Shaping a nanobody interface against a DUF433 domain-containing protein

Target, a DUF433 domain-containing protein from Desulfobacterales (possibly one domain of it): MGIMDIKLNPINIEDYLEIQSNMMRLKGYRIGIEHIVKCYQEGFTAEQISQEFPGVSLMKIYVIIAYYLQNKKTVDKYINQQIFFAEQQMKQDDQKTPLPVVERLRTIRRQKEKVLNENTFFTG

Starting nanobody (VHH): EVQLVESGGGLVQTGDSLRLSCAASGSRFGILIMAWFRQAPGKQRELVARVTITGRLTYADFAKVRFTISRDTAKQTVYLQMSSLRPEDTAVYYCAVYAFGRTYWGQGTQVTVSS

Predicted starting complex, target first:
């Protein structure tokens, strides 16, 4: 079938996905692909997913979804590993960062007490 | 970014039930874990329960029988149903969410259980 000479720009996954230290992230962003894949698995459309990641084109969302569908078993295993990692990070964050003890969101003013150091540090 | 709003706390009597809710707003997609922690006066914060995006549940020993965590995926809301409440359950209850590579914390809701 060489009658029609159609030339298409190739989609090269390395333009969309980077793998570093066994982590799969959207190239150019600090976003692991597990977040995109899980939204898709929950039934959200690529259009809905794209709106939640400002600056990420719809094209990039569809490429990640297509890559997932082609590599389901491997990516599902990877996502489970990321969830176990997330559980450990949440445990560590709890141990390192005391919760606000009744802080208004203050960020705020340095405070009425003349302490030499801020003893409560809030992360969010 | 994720913003968390807890609700449902209050003053109740021993034996009562109470349901806490935590709604994730802003960029709610991509949440991997939703959890409840609590901190009683003078104590370190402790896990109460968590649920992962795959549905796996984890409970602290004190919560296994009397508390139930659940989520509504469509609303991105996590619930903690607490039953048979005791004075030792008095604490500030915090919603926590792991999303986008970090943990987000709510401001907390006070639960007070009187004798």
């Amino acid at each position: 079938m060489g009658i029609m000479d159609i030339k298409l720009n190739p989609i090269n996954i390395e333009d969309y996905l980077e793998i570093q230290s066994n982590m799969m992230r959207l190239k150019g962003y600090r976003i692991g692909i597990e977040h995109i894949v899980k939204c898709y698995q929950e039934g959200f459309t690529a259009e809905q997913i794209s709106q939640e990641f400002p600056g990420v084109s719809l094209m990039k969302i569809y490429v990640i979804i297509a890559y997932y569908l082609q590599n389901k078993k491997t990516v599902d295993k990877y996502i489970n590993q990321q969830i176990f990692f997330a559980e450990q990070q949440m445990k560590q964050d709890d141990q390192k960062t005391p919760l606000p003890v009744v802080e208004r969101l203050r960020t705020i003013r340095r405070q009425k007490e003349k302490v030499l150091n801020e003893n409560t540090f809030f992360t969010g | 970014e994720v913003q968390l709003v807890e609700s449902g706390g209050g003053l109740v009597q021993t034996g009562d039930s109470l349901r806490l809710s935590c709604a994730a707003s802003g960029s709610r997609f991509g949440i991997l874990i939703m959890a409840w922690f609590r901190q009683a006066p003078g104590k370190q914060r402790e896990l109460v329960a968590r649920v992962t995006i795959t549905g796996r549940l984890t409970y602290a020993d004190f919560a296994k029988v009397r508390f139930t965590i659940s989520r509504d995926t469509a609303k991105q809301t996590v619930y903690l149903q607490m039953s048979s409440l005791r004075p030792e359950d008095t604490a500030v209850y915090y919603c926590a969410v792991y999303a986008f590579g970090r943990t987000y914390w709510g401001q907390g809701t006070q639960v007070t259980v009187s004798s």

The site was largely helical. One target stretch offered nonpolar Ile83, Ala86 and Met90 among acidic Glu87, Asp93 and Asp94, and met the binder's Ile33, CDR2, CDR3 and framework. Target Glu34, His35, Lys38 and Glu52 met CDR1 and CDR2, while basic Arg25 and Arg30 lay on a target strand and loop.

Numbering is sequential along each chain and follows no antibody scheme. All structures and binding changes were computed by a model, and none was measured. Each candidate carried mutations in the binder and was compared with its parent, the best design up to that point.

1. R28I+T54R changed CDR1 Arg28, which grazed target Glu52, and CDR2 Thr54, which grazed target Lys38, Asn80 and Ile83. Predicted affinity increased, and this candidate became the parent. Ile28 only brushed target His35, but Arg54 formed a salt bridge with target Asp76, hydrogen-bonded to Gln41 and Asn80, and lay against Ile79 and Ile83. Arginine's long stem and charged tip plausibly suited this mixed surface, although neither mutation was tested alone.

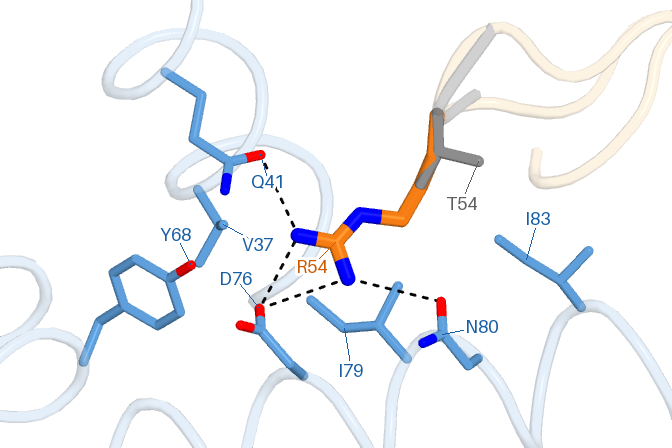
T54R near target Gln41, Asp76 and Asn80, with the old side chain gray, the new one orange and target residues blue. Each close-up shows one of several predicted models, with close polar atoms joined by dashes; some don't hold up in repeat predictions, and the text doesn't count them.

2. F29M+G30K altered CDR1. In the parent, Phe29 rested against target Ile31, His35 and Phe53, with backbone hydrogen bonds to Gly32 and His35; Gly30 skimmed target Glu34 and His35. Predicted affinity was far lower. The pose shifted, Met29 moved to target Cys39 and Glu52, and Lys30 met target Phe53. Both bonded to target His35 through their backbones, but the Gly32 bond disappeared, suggesting a less favorable seating of the loop.

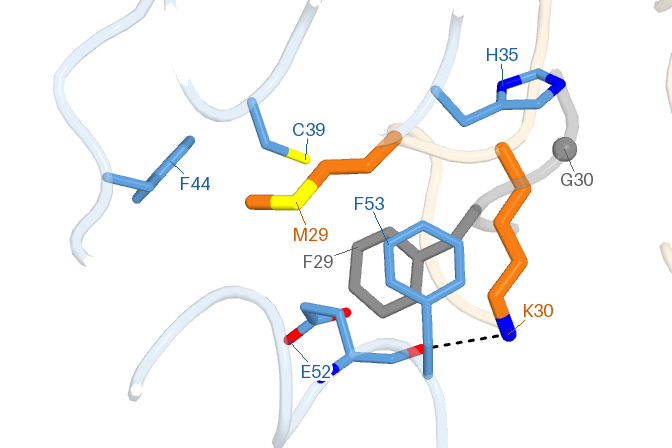
F29M+G30K with target His35, Cys39, Glu52 and Phe53.

3. Y98Q replaced the CDR3 tyrosine lying across target Ala86, Gln89 and Met90. The candidate ranked far worse. Gln98 kept target Ala86 and Met90 but lost Gln89, and in the shifted pose binder Arg54 lost its bond to target Gln41. The broad ring probably provided support that a flexible amide could not.

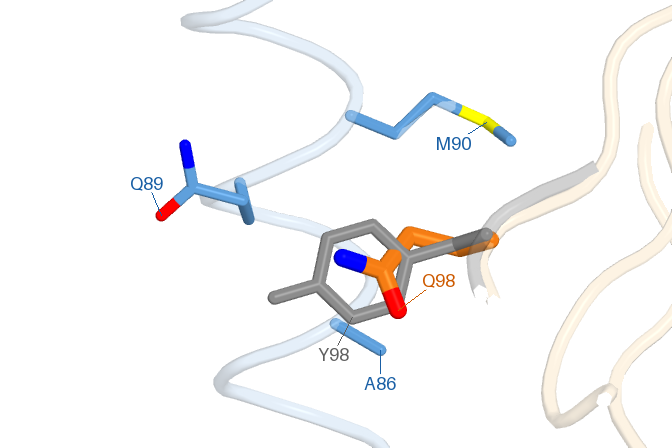
Y98Q beside target Ala86, Gln89 and Met90.

4. L32K+I53A changed CDR1 Leu32, which contacted target Glu34, Gln82 and Ala86, and CDR2 Ile53, which contacted target Glu34, His35, Lys38 and Ile83. Predicted affinity decreased sharply. The complex could not be modelled reliably, leaving the new contacts unknown. Adding charge at one nonpolar position while shrinking another may have undermined the packing.

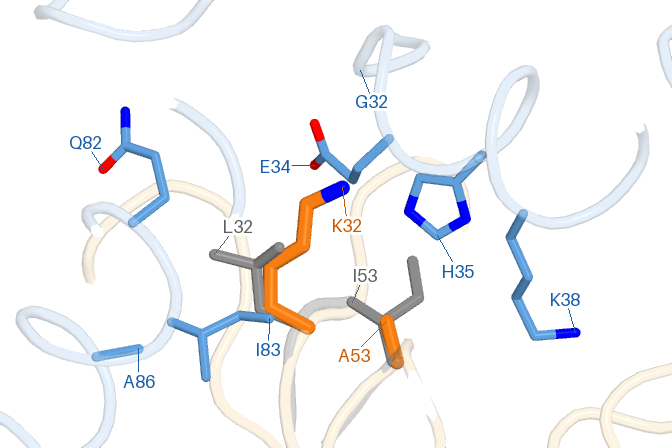
L32K+I53A laid onto the parent's pose, near target Glu34, Lys38 and Ala86.

5. S27G removed a CDR1 side chain that lightly touched target Arg30. Predicted affinity was essentially unchanged, and the parent was kept. Gly27 made no consistent target contact, so the serine had probably contributed little.

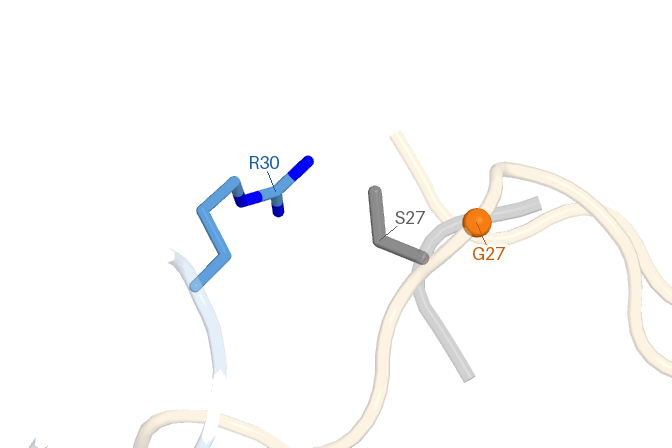
S27G beside target Arg30.

6. I31L+F100M altered binder Ile31 in CDR1, whose backbone hydrogen-bonded to target His35, and CDR3 Phe100, which leaned on target Arg30. The pair was expected to hurt binding greatly. No dependable pose emerged, so contacts could not explain the result or assign it to either mutation.

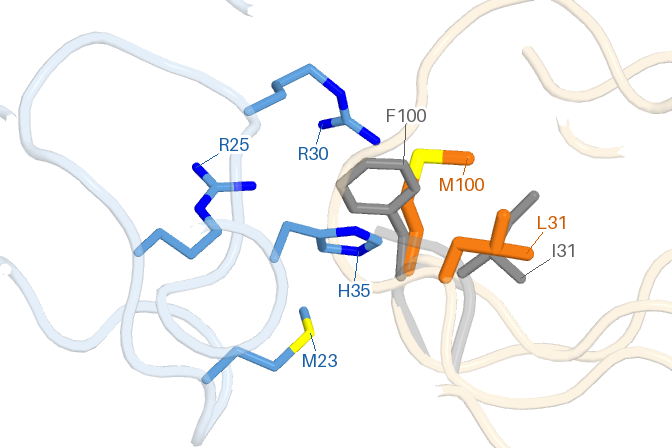
I31L+F100M laid onto the parent's pose, with target Arg25, Arg30 and His35.

7. F29N+G30N replaced Phe29, seated against target Ile31, His35 and Phe53, and its lightly engaged neighbor Gly30. This candidate ranked about level with the parent and was not carried forward. Asn29 retained contact with target Phe53 and the backbone bond to His35, while Asn30 made only glancing contacts. Binder Thr73 newly met target Lys38, perhaps compensating. In this pairing, an aromatic ring at position 29 was dispensable.

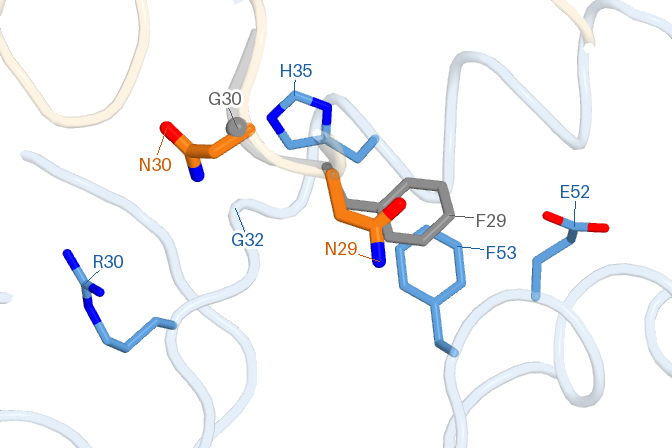
F29N+G30N among target Arg30, Gly32, His35 and Phe53.

8. I53V shortened the CDR2 residue touching target Glu34, His35, Lys38 and Ile83. Predicted affinity was much lower. Val53 kept target Lys38 and Ile83 and added a backbone bond to Lys38, but no longer reached Glu34 or His35. The pose shifted, and binder Arg54 lost its bond to target Gln41. A single carbon's extra reach apparently mattered for seating this loop.

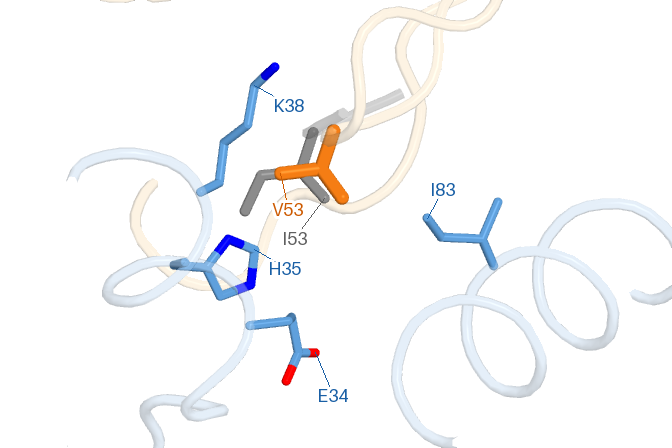
I53V with target Glu34, His35, Lys38 and Ile83.

9. T103Y enlarged CDR3 Thr103, which touched target Met90 and Asp93 and hydrogen-bonded to the latter. A large decrease in predicted affinity followed. The binder adopted a different pose, with Tyr103 against target Ala86, Glu87 and Met90 and no bond to Asp93. The ring probably could not fit where the small threonine had placed its hydroxyl.

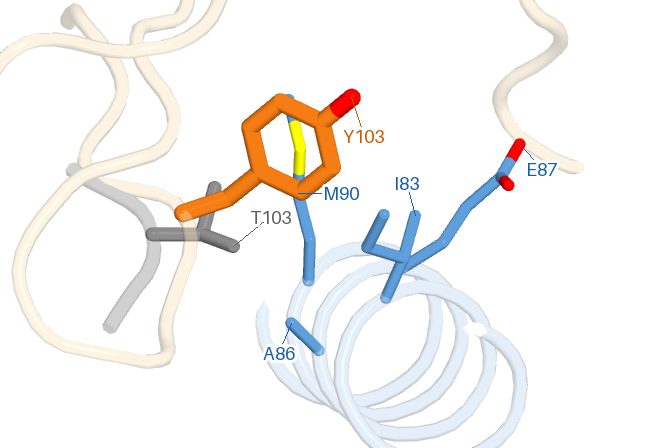
T103Y near target Ala86, Glu87 and Met90.

10. R54I exchanged the arginine that linked CDR2 to target Gln41, Asp76 and Asn80 and lay along Ile79 and Ile83. The candidate ranked worse. Of those partners, Ile54 kept only Ile83, and the pose shifted. This single mutation supported the inference that arginine's reach and polar tip offered more than nonpolar contact alone.

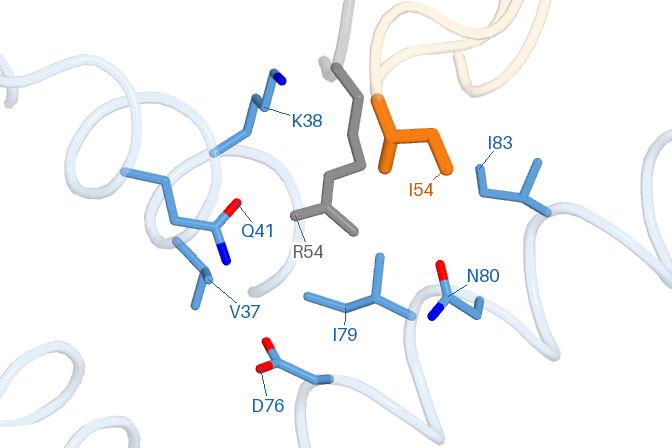
R54I with target Gln41, Asp76, Asn80 and Ile83.

11. F29W+T103E changed Phe29, which contacted target Ile31, His35 and Phe53, and Thr103, the hydrogen-bond partner of target Asp93. Predicted affinity decreased greatly. Trp29 spread over target Ile31, Glu52, Phe53 and Pro54 but lost the Gly32 backbone bond, and Glu103 kept only target Met90. The shifted pose also lacked the salt bridge from binder Arg45 to target Asp94. Repulsion between Glu103 and the target's aspartates may have contributed.

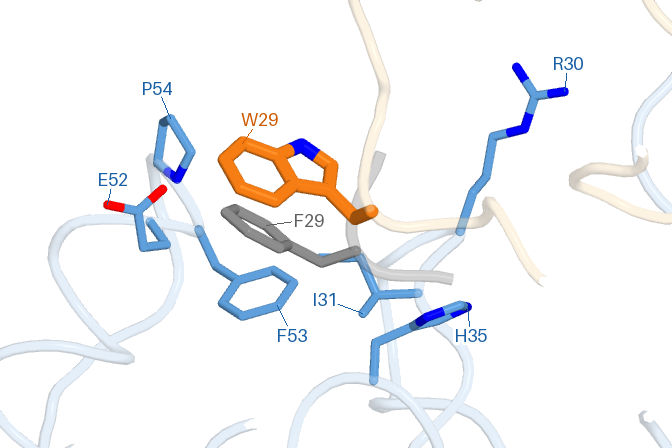
F29W among target Ile31, Glu52, Phe53 and Pro54.

12. S27N put an amide in place of the CDR1 serine that grazed target Arg30. Predicted affinity was higher, and Asn27 joined Ile28 and Arg54 in the new parent. Asn27 made fuller contact with target Arg30, probably because it spanned a gap that serine and glycine left open.

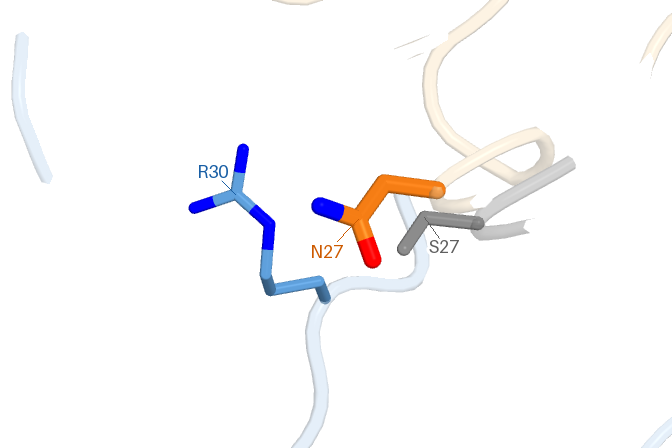
S27N beside target Arg30.

13. I53W+A96F introduced aromatic rings at Ile53, nestled against target Glu34, His35, Lys38 and Ile83, and at CDR3 Ala96, which just reached target Met90. The candidate ranked far worse and could not be placed on the target with confidence. Crowding at either position was plausible, but there were no reliable contacts to confirm it.

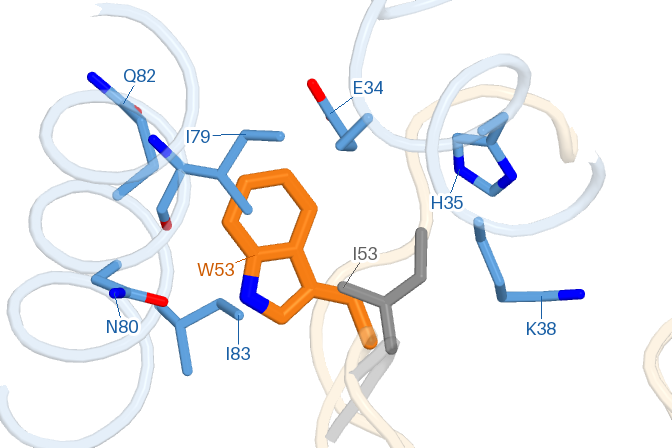
I53W laid onto the parent's pose, near target Glu34, His35, Lys38 and Ile83.

14. G30T+F100D changed Gly30, whose backbone in this parent bonded to target His35, and Phe100, which rested against target Arg25 and Arg30. Predicted affinity increased, and both mutations were carried forward. Asp100 formed a salt bridge with target Arg25, while Thr30 settled against target Arg30. The pair seemed to match this basic patch by adding an opposite charge while preserving packing, although their separate contributions were unknown.

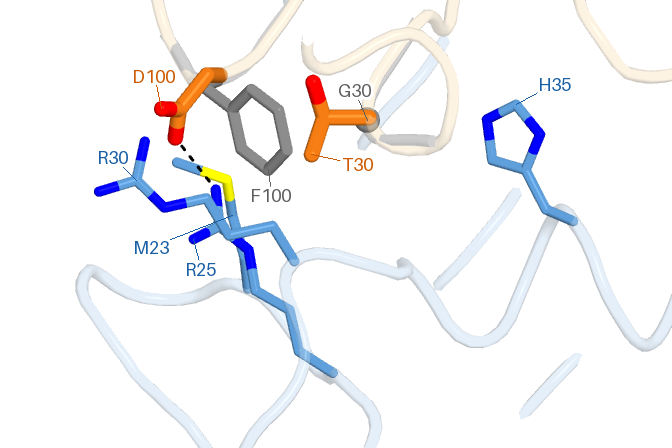
G30T+F100D with target Arg25, Arg30 and His35.

15. F29L+D100F replaced Phe29, then against target Ile31 and Phe53, and reverted Asp100, the partner of target Arg25. Predicted affinity was far lower. Leu29 kept only its backbone bond to target His35, and Phe100 returned to target Arg30. Binder Thr30 moved to target Gly32 and His35, and binder Ile31 lost its backbone bond. Both the missing salt bridge and the rearranged CDR1 could have been costly.

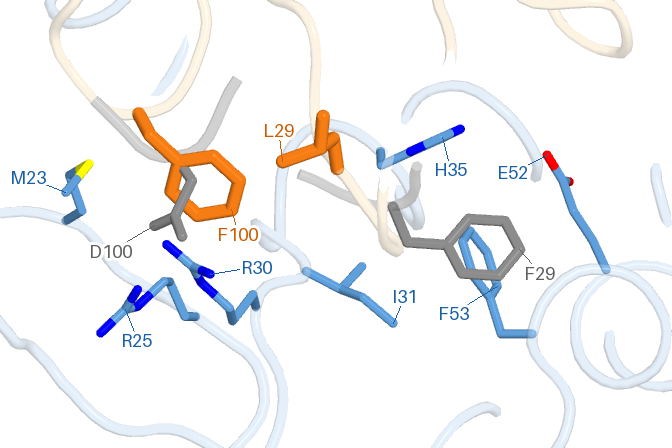
F29L+D100F near target Arg25, Arg30, Ile31 and Phe53.

16. F29L+T52V paired the same mutation of Phe29, whose backbone bonded to target Gly32 and His35, with one at CDR2 Thr52, which touched target Ile83. Together they were expected to hurt binding substantially. Both new side chains kept their packing partners, but the bond to target Gly32 vanished. Binder Ile31, Leu32 and Ile53 also lost contacts with target His35, Ala86 and Lys38, respectively. Modest changes in shape had apparently disturbed neighboring residues.

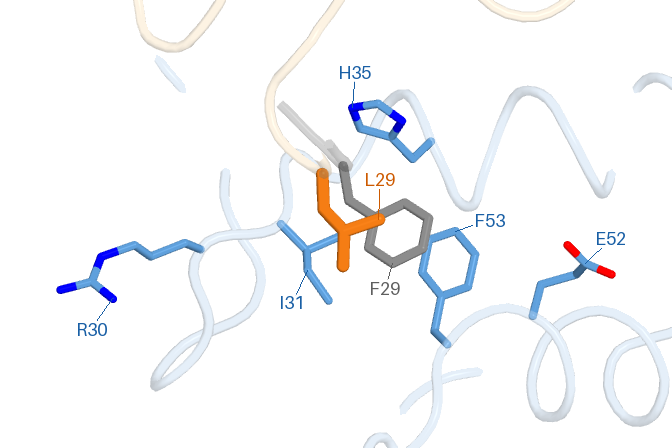
F29L with target Ile31, His35 and Phe53.

17. F29S+L32S placed serines at Phe29, against target Ile31 and Phe53, and Leu32, against target Glu34, Gln82 and Ala86. Predicted affinity decreased steeply. Ser29 retained target Phe53 but neither backbone bond, and Ser32 merely brushed target His35 and Ala86. Binder Thr30 also left target Arg30. Shrinking both side chains probably left CDR1 poorly supported.

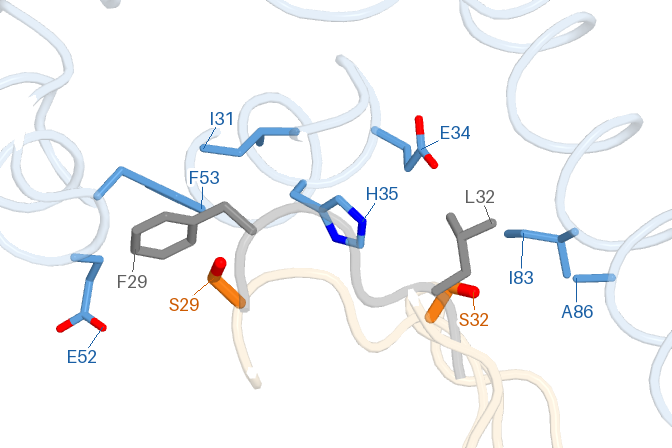
F29S+L32S among target Glu34, His35, Phe53 and Ala86.

18. I53L moved the branch point of the side chain contacting target Glu34, His35, Lys38 and Ile83. Predicted affinity stayed about the same, and the parent kept isoleucine. Leu53 lost target Ile83 but held the others. Since valine had kept Ile83 and lost Glu34 and His35, reaching that target pair appeared to matter more.

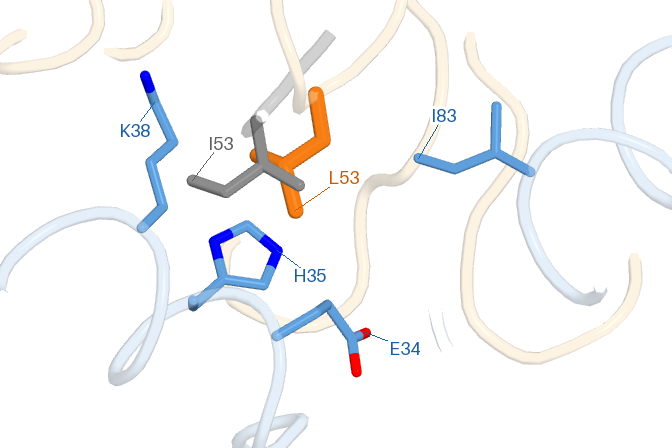
I53L with target Glu34, His35, Lys38 and Ile83.

19. R54K+A96V changed Arg54, bonded to target Gln41, Asp76 and Asn80, and Ala96, at the edge of target Met90. The candidate ranked far worse. Val96 made closer contact with target Met90, and Lys54 still lay along target Ile79 and Ile83, but arginine's polar links were gone. Binder Arg50 and Trp105 also lost target Glu87 and Asp94, respectively. Lysine's charge probably could not replace arginine's hydrogen-bonding geometry, although Val96 may have shared responsibility.

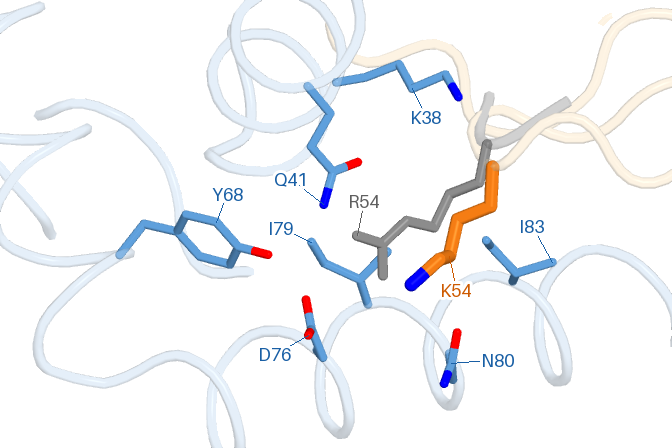
R54K near target Gln41, Asp76, Ile79, Asn80 and Ile83.

The best design was candidate 14, carrying S27N+R28I+G30T+T54R+F100D. It ranked far better than the starting nanobody, and its interface was predicted with confidence.

Final nanobody: EVQLVESGGGLVQTGDSLRLSCAASGNIFTILIMAWFRQAPGKQRELVARVTIRGRLTYADFAKVRFTISRDTAKQTVYLQMSSLRPEDTAVYYCAVYADGRTYWGQGTQVTVSS

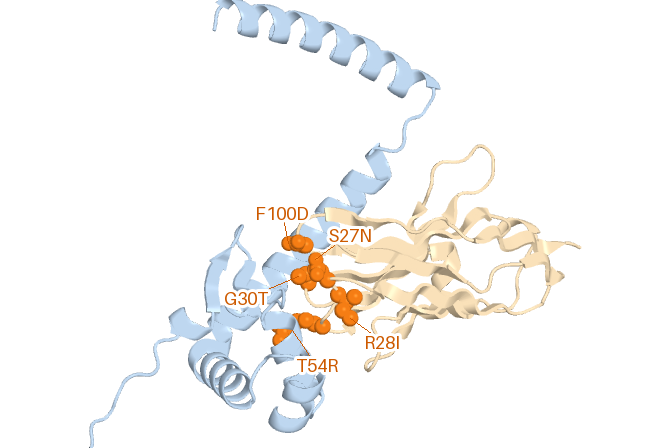
The final complex, with the target pale blue, the binder pale orange and side chains that differ from the start as orange spheres.

In the binder's CDR2, the predictions favored arginine at 54, reaching target Gln41, Asp76 and Asn80, beside isoleucine or leucine at 53. At the target's basic Arg25 and Arg30, they favored binder Asn27 and the combination of Thr30 with acidic Asp100. Along the target helix bearing Met90, they preferred the broad ring of binder Tyr98 and the small hydroxyl-bearing Thr103. Binder Arg50 and Arg56 paired with target Glu87, and binder Arg45 with target Asp94, although these arginines were never varied.

In CDR1, the predictions favored keeping nonpolar Leu32 and the backbone bonds to target His35. Phe29 suited that arrangement, and only the double asparagine at 29 and 30 matched it, though position 29 was never changed alone. The clearest things to avoid were shortening binder residue 53, making 54 nonpolar, trading the ring at 98 for an amide and placing a bulky ring at 103. Even chemically conservative mutations could carry a large predicted cost, often alongside lost contacts elsewhere in the interface.